Engineer: The target is PTS sugar transporter subunit IIB from Bacillales.

Target sequence: MNTILVATSTSENKMNTVADKIRNYCQAENIEAEVIASNVYKADLEEISPAVIVLLGQNVLETDIPIVDGVPFMTTIGENEAFQQIQSHLHT

Starting nanobody: QVQLVESGGGVVQPGRSLRLSCAASGSTGRLVAEGWYRQAPGKQRELVASIYFWFGSTNYADSVKGRFTISRDNSKNTMYLQMNSLKPEDTAVYYCYAVYLPSDDPDDDDFGAYWGQGTQVTVSS

Here is the predicted structure of the unmutated complex.
């Protein structure tokens, strides 16, 4: 199951915008994935069970789930490369 | 206000090395990301290498993996791109960039991006 968690440890102002960008990339590539945005302090990683976490802000998580730095989606510098990293974690 | 100054470009033969420097001045706030783009004549800009400081990751374009290394000297506020085994295809103007978050407030996500002037690298026999 391909769930992408956009997790923020900073302002929640940008997390939904970043989630929408990632949904658009998924649609453009015909990738079936659910994109969820949440604050890192509210997210239940065991319940959500994401295939990959896109982290906005400093990493405060202790998890074996792959984490991709979300800064490129906030700055528009390196977005394609960041999405390729996300995509690499979406295998079955 | 942040200013970035590149240096270290030049003309070299294939197989040789160059080290580019990007010195930052006037920086305030928290450095979040920095890296290098390049642009060859008639081509679009290509992201070459980047450092992301929130997670502590580095990325490289496939065309430069194993040959280029990005690094930083915090005491000099300077980023470097070590370019080994240079090929004619590496000929381009190289631009550094840096992204800062101007406030310590964790709820502030108003990033500022800054670019250098570019330095020419020419690899030819």
């Amino acid at each position: 199951m391909n769930t992408i968690l956009v997790a923020t440890s900073t302002s929640e102002n940008k997390m939904n915008t970043v989630a929408d960008k990632i949904r658009n990339y998924c649609q453009a590539e015909n990738i079936e994935a659910e994109v969820i945005a949440s604050n890192v302090y509210k997210a239940d990683l065991e319940e959500i069970s994401p295939a990959v976490i896109v982290l906005l802000g400093q990493n405060v998580l202790e998890t074996d789930i792959p984490i991709v730095d979300g800064v490129p989606f906030m700055t528009t510098i390196g977005e394609n490369e960041a999405f390729q990293q996300i995509q690499s974690h979406l295998h079955t | 206000q942040v200013q970035l100054v590149e240096s270290g470009g030049g003309v070299v033969q294939p197989g040789r090395s160059l080290r580019l420097s990007c010195a930052a001045s006037g920086s305030t706030g928290r450095l979040v990301a920095e890296g290098w783009y390049r642009q060859a004549p008639g081509k679009q800009r290509e992201l070459v290498a980047s450092i992301y400081f929130w997670f502590g990751s580095t990325n490289y374009a496939d065309s430069v993996k194993g040959r280029f290394t990005i690094s930083r000297d915090n005491s000099k506020n300077t980023m470097y791109l070590q370019m080994n085994s240079l090929k004619p295809e590496d000929t381009a103007v190289y631009y550094c960039y840096a992204v800062y978050l101007p406030s310590d407030d964790p709820d502030d996500d108003d990033f500022g991006a800054y670019w250098g002037q570019g330095t020419q690298v020419t690899v030819s026999s």

Analyst: All structures and binding effects here are predicted by computation, not measured.

Engineer: Numbering each chain sequentially, what does V32F/A33W/Y52F do? In CDR1, V32 rests on target V71 and A33 grazes it. Y52, in CDR2, lies against target D69, V71 and P72.

Analyst: It is predicted to be harmful, and no reliable binding geometry emerges. Two larger rings may crowd target V71, but the loss of Y52's hydroxyl could also matter.

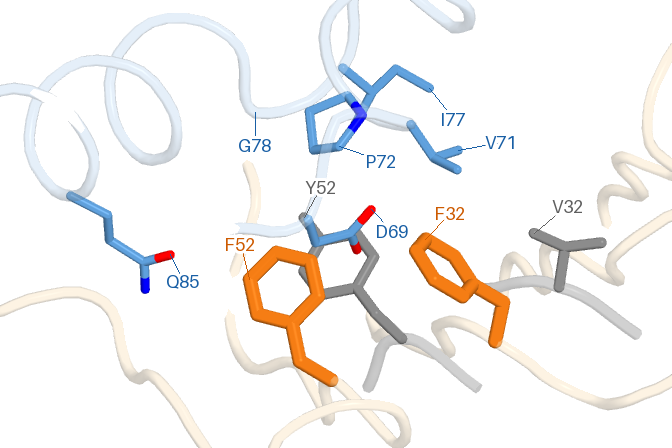
Y52F and V32F near target D69, V71 and P72, with old side chains gray, new ones orange and target residues blue. The close-ups each come from a single predicted structure, whose polar contacts are dashed; the text follows the consensus of the predictions, so the two can differ.

Engineer: What about V32R/F111S? V32 touches target V71, and F111, in CDR3, covers target M74 and T75.

Analyst: By the model, this candidate is far less likely to bind, and its placement is uncertain. Both mutations put polar groups against largely nonpolar surface, so either could be responsible.

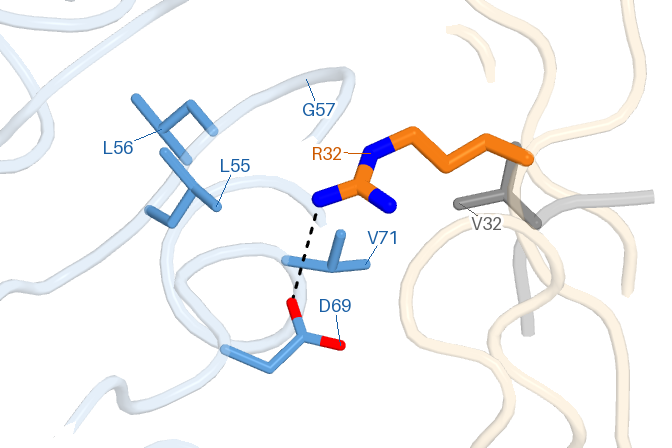
V32R near target L55, L56, D69 and V71.

Engineer: And D107T/F111N? D107, in CDR3, brushes target S11 and N13, while F111 sits on target M74 and T75.

Analyst: The pair is predicted to destabilize the complex. No dependable pose results. Asparagine may be too polar for the methionine, though its effect can't be separated from D107T's.

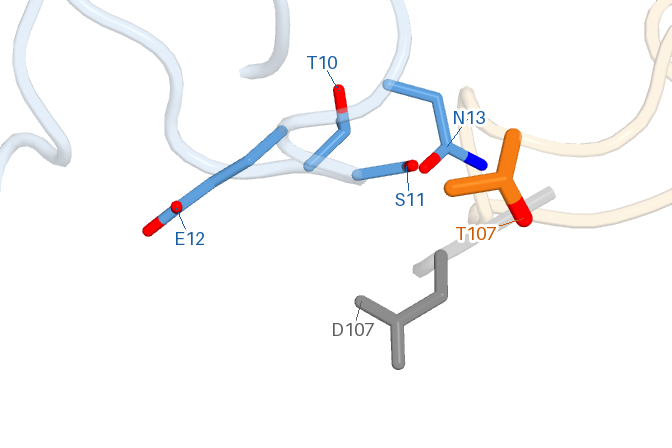
D107T, overlaid on the earlier design's pose, near target T10, S11 and N13.

Engineer: V99M/D109N changes CDR3 residues that touch target T75 and K14, respectively. How does it fare?

Analyst: Binding is predicted to become less likely, with no clear pose. Methionine may need more room than valine, and asparagine gives up a negative charge beside the target's lysine.

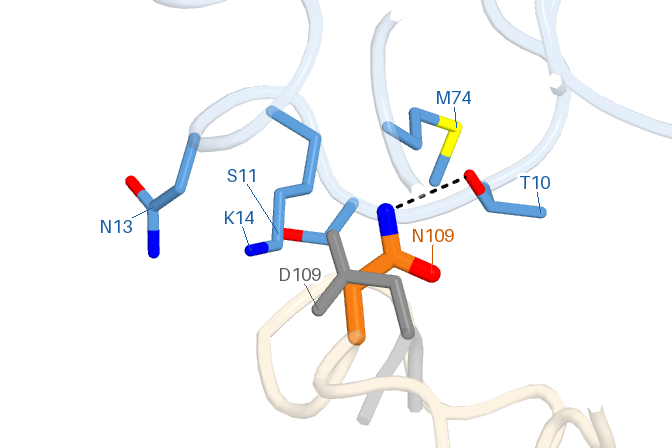
D109N near target T10, N13 and K14.

Engineer: What does F55T do? This CDR2 ring lies on target N59, I67 and D69.

Analyst: It is predicted to be very helpful and becomes the best design so far. T55 touches target L55 and D69, and hydrogen-bonds to D69 through both backbone and side chain. A small hydroxyl-bearing residue seems to suit this exposed strand. Binder N59 also reaches target Q85, while Y52 loses target V71 and V99 loses target T75.

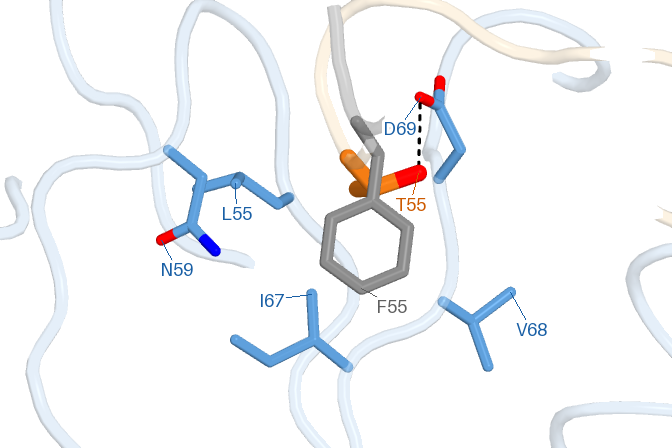
F55T near target L55, I67 and D69.

Engineer: With T55 kept, what about W54M/D107T? W54, in CDR2, spans target L56, G57, Q58, D69, V71 and M74, with backbone hydrogen bonds to target N59 and D69. D107 now touches target S11 and hydrogen-bonds to N13.

Analyst: The model makes binding far less likely and settles on no pose. Methionine probably can't fill the space of tryptophan's broad ring, although D107T may contribute.

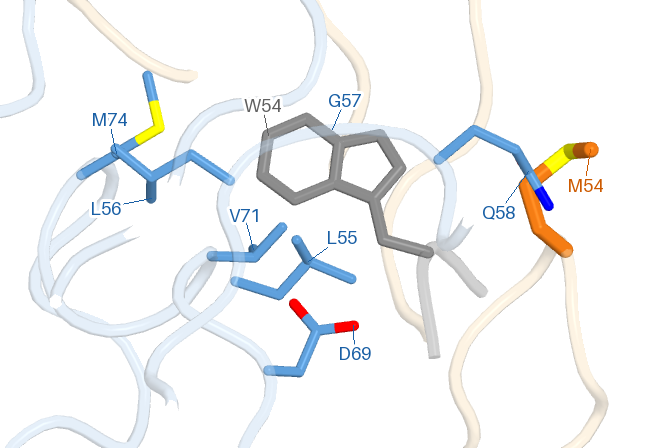
W54M, overlaid on the earlier design's pose, near target G57, Q58, V71 and M74.

Engineer: And T55Y/D107Q/F111M? T55 hydrogen-bonds to target D69 and D107 to target N13, while F111 covers target M74 and T75.

Analyst: Together they are predicted to be harmful. Y55 returns to the phenylalanine's contacts, keeping only the backbone bond to D69. Q107 loses the N13 bond, and D109 loses a salt bridge to target K14. Those losses plausibly outweigh gains such as M111 reaching target V71.

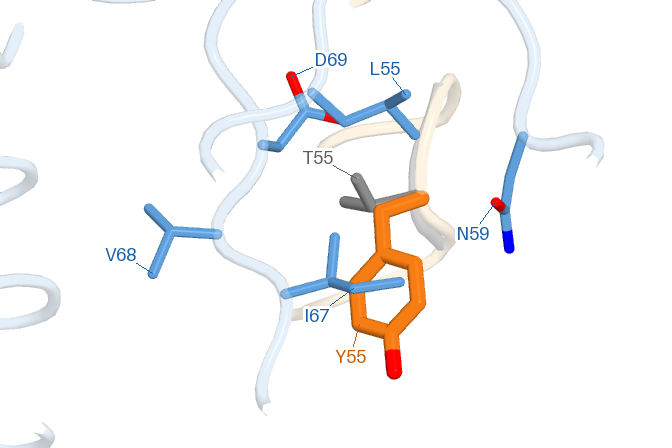
T55Y near target N59, I67 and D69.

Engineer: What happens with Y97D? Y97, at the base of CDR3, leans on target I77.

Analyst: It is predicted to destabilize the complex severely, leaving the pose in doubt. A short, charged side chain probably can't shield isoleucine from water as the ring does.

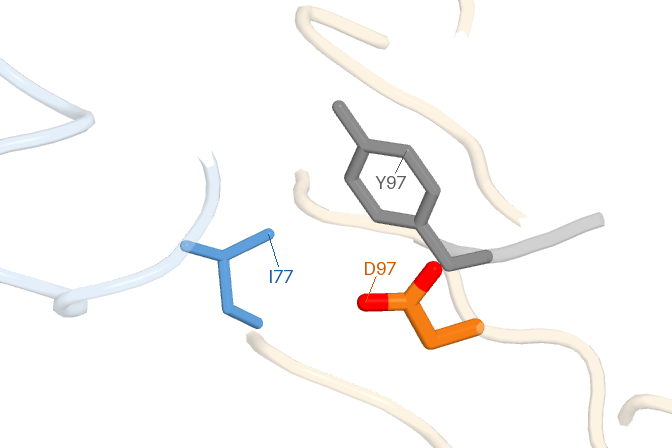
Y97D beside target I77.

Engineer: How about S57Y, where the CDR2 serine only skims target D69?

Analyst: This candidate is less likely to bind, by the model. Y57 hydrogen-bonds to target Q85, but binder N59 loses its contact there. The tyrosine may simply displace a useful neighbor.

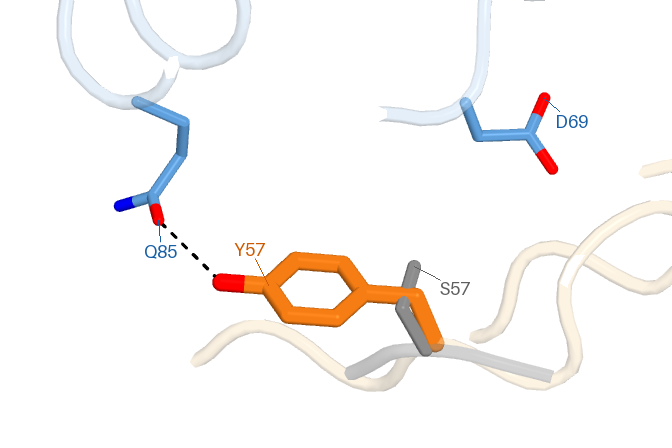
S57Y near target D69 and Q85.

Engineer: What about W54F/Y97Q? W54 spreads from target L56 across to V71 and M74, and Y97 meets target I77.

Analyst: The prediction is strongly harmful, with no trustworthy geometry. Both mutations shrink nonpolar contact surface, which may explain it, but whether phenylalanine alone would serve at 54 stays open.

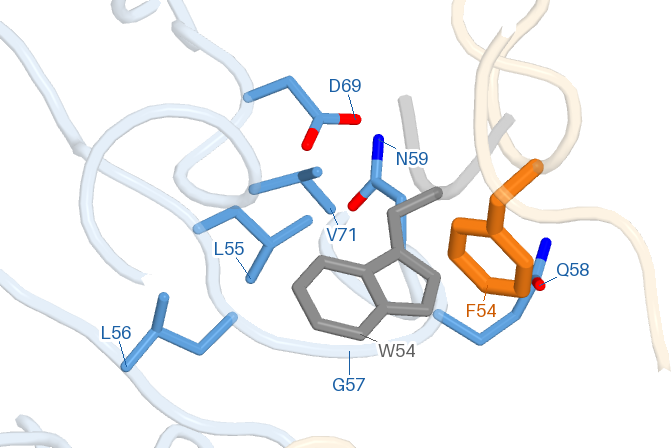
W54F, overlaid on the earlier design's pose, near target G57, Q58 and V71.

Engineer: And G56D/L101K, in CDR2 and CDR3? Neither original residue touches the target consistently.

Analyst: They are predicted to stabilize the complex, and both join T55 in the best design so far. Neither new residue makes a lasting contact, and D109's salt bridge to target K14 disappears, so the contacts don't explain the gain.

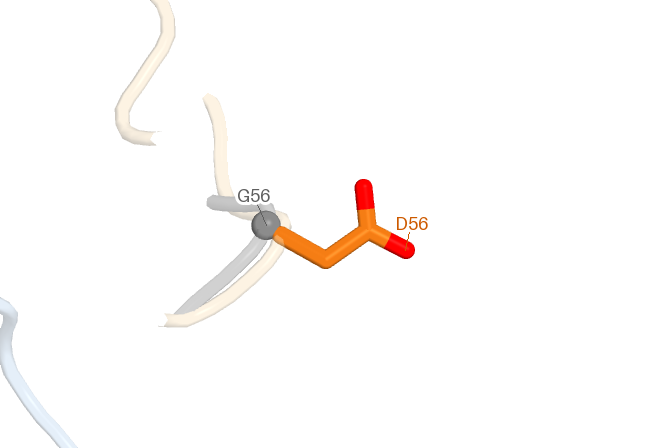
G56D, with no target residue close enough to draw.

Engineer: From there, what does T58N/F111Y do? T58, in CDR2, has no regular target contact, and F111 rests on target M74 and T75.

Analyst: The model rates it less likely to bind. N58 stays off the target, Y111 keeps the same partners, and P106 and D107 add contacts to target S11 and N13. Nothing there accounts for the decline.

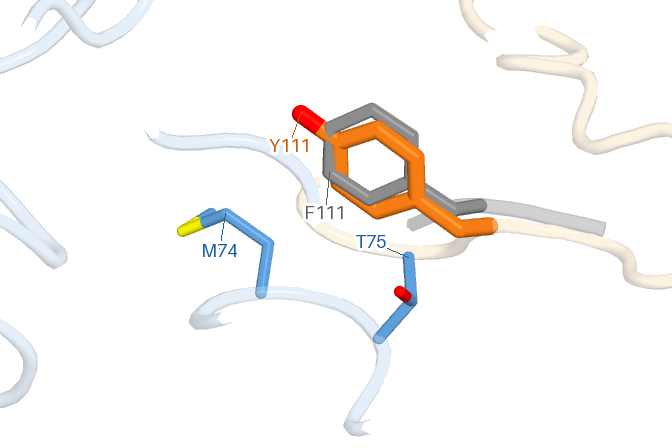
F111Y beside target M74 and T75.

Engineer: What about P106S/D107E/D109E in CDR3? The backbones of P106 and D107 hydrogen-bond to target S11 and N13, respectively, and D109 touches target K14.

Analyst: It is predicted to be harmless but no better, so it isn't kept. S106 loses its contact, while E107 bonds to N13 and E109 stays on K14. This stretch seems to tolerate longer acidic side chains.

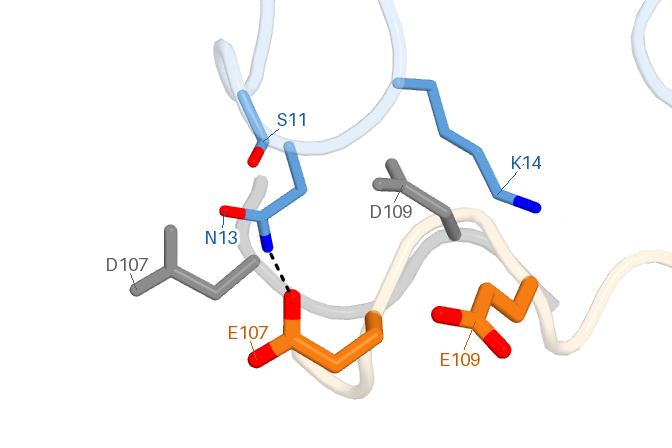
D109E and D107E near target S11, N13 and K14.

Engineer: And Y52A/V99A/D109E? Y52 lies on target D69 and P72, V99 grazes target T75 and I77, and D109 meets target K14.

Analyst: Predicted binding becomes much less likely, and no convincing pose remains. Since D109E was tolerated in the previous combination, suspicion falls on the alanines, which may leave gaps in the interface.

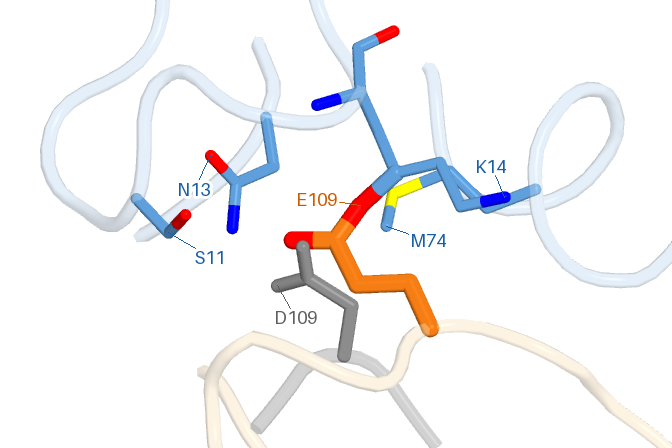
D109E near target S11, N13 and K14.

Engineer: How does F53Y/F111V/G112A fare? F53, in CDR2, brushes target D69, F111 covers target M74 and T75, and G112 has no persistent contact.

Analyst: The trio is predicted to be helpful and is carried into the best design so far. Y53 grazes target Q58 and D69, V111 keeps only M74, and A112 stays clear. V99 now packs against target V71 and T75, and D109 against T10, though binder N59 loses target Q85. A compact nonpolar residue at 111 may let CDR3 settle closer, but no mutation can be credited alone.

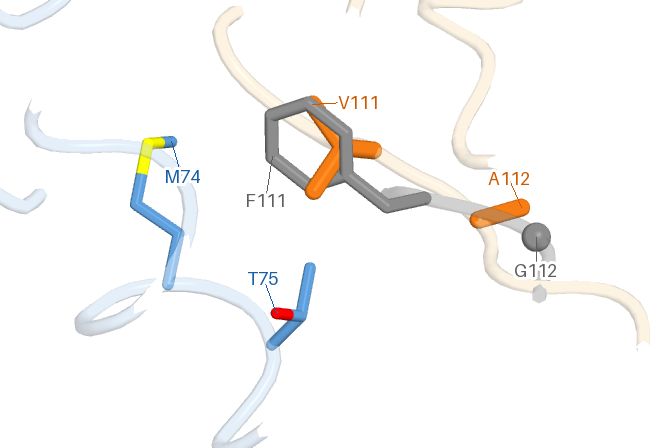
F111V and G112A near target M74 and T75.

Engineer: What does Y52E do to that design? The tyrosine sits against target D69 and P72.

Analyst: It is predicted to be very harmful. E52 loses P72 and puts a negative charge beside D69. T55 loses both hydrogen bonds to that aspartate, and V32 comes off target V71. Repulsion and the missing ring probably unsettle the whole patch.

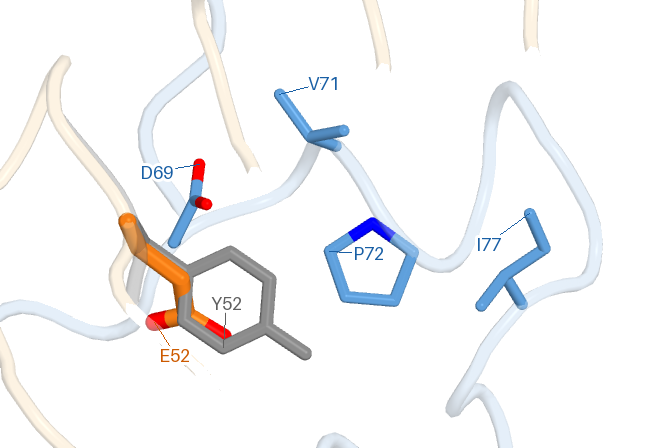
Y52E near target D69, V71 and P72.

Engineer: Which design is best overall?

Analyst: The one carrying F53Y/F55T/G56D/L101K/F111V/G112A. By the model, it is far more likely to bind than the start, and its interface is confidently predicted.

Final sequence: QVQLVESGGGVVQPGRSLRLSCAASGSTGRLVAEGWYRQAPGKQRELVASIYYWTDSTNYADSVKGRFTISRDNSKNTMYLQMNSLKPEDTAVYYCYAVYKPSDDPDDDDVAAYWGQGTQVTVSS

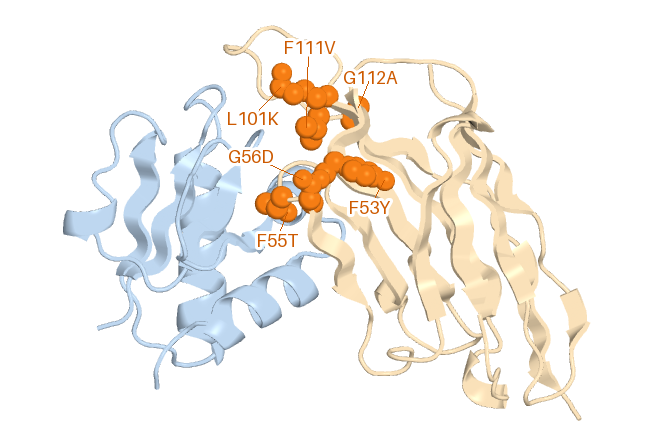
The final complex, with the target pale blue, the binder pale orange and side chains that differ from the start as orange spheres.

Engineer: So what does this target want from a binder?

Analyst: The predictions favor a small hydrogen-bonding residue at binder position 55, threonine here, facing target D69. Around it they favor nonpolar cover: W54 across target L56 to Q58, V71 and M74, Y52 on target P72, and valines at 32 and 99 against target V71. Target I77 is covered by Y97 and the framework's Y37 and W115. Valine at 111 suits target M74, though the evidence comes only from combined mutations.

At the polar edge, the favored design uses P106's backbone to bond to target T10 and S11, acidic D109 and D110 to meet target K14, and binder N59 to hydrogen-bond to target Q85.

The predictions argue against acids at 52 or 97 and rings at 55 or 57. Less certainly, they disfavor shrinking W54, enlarging V32 or putting a small polar residue at 111.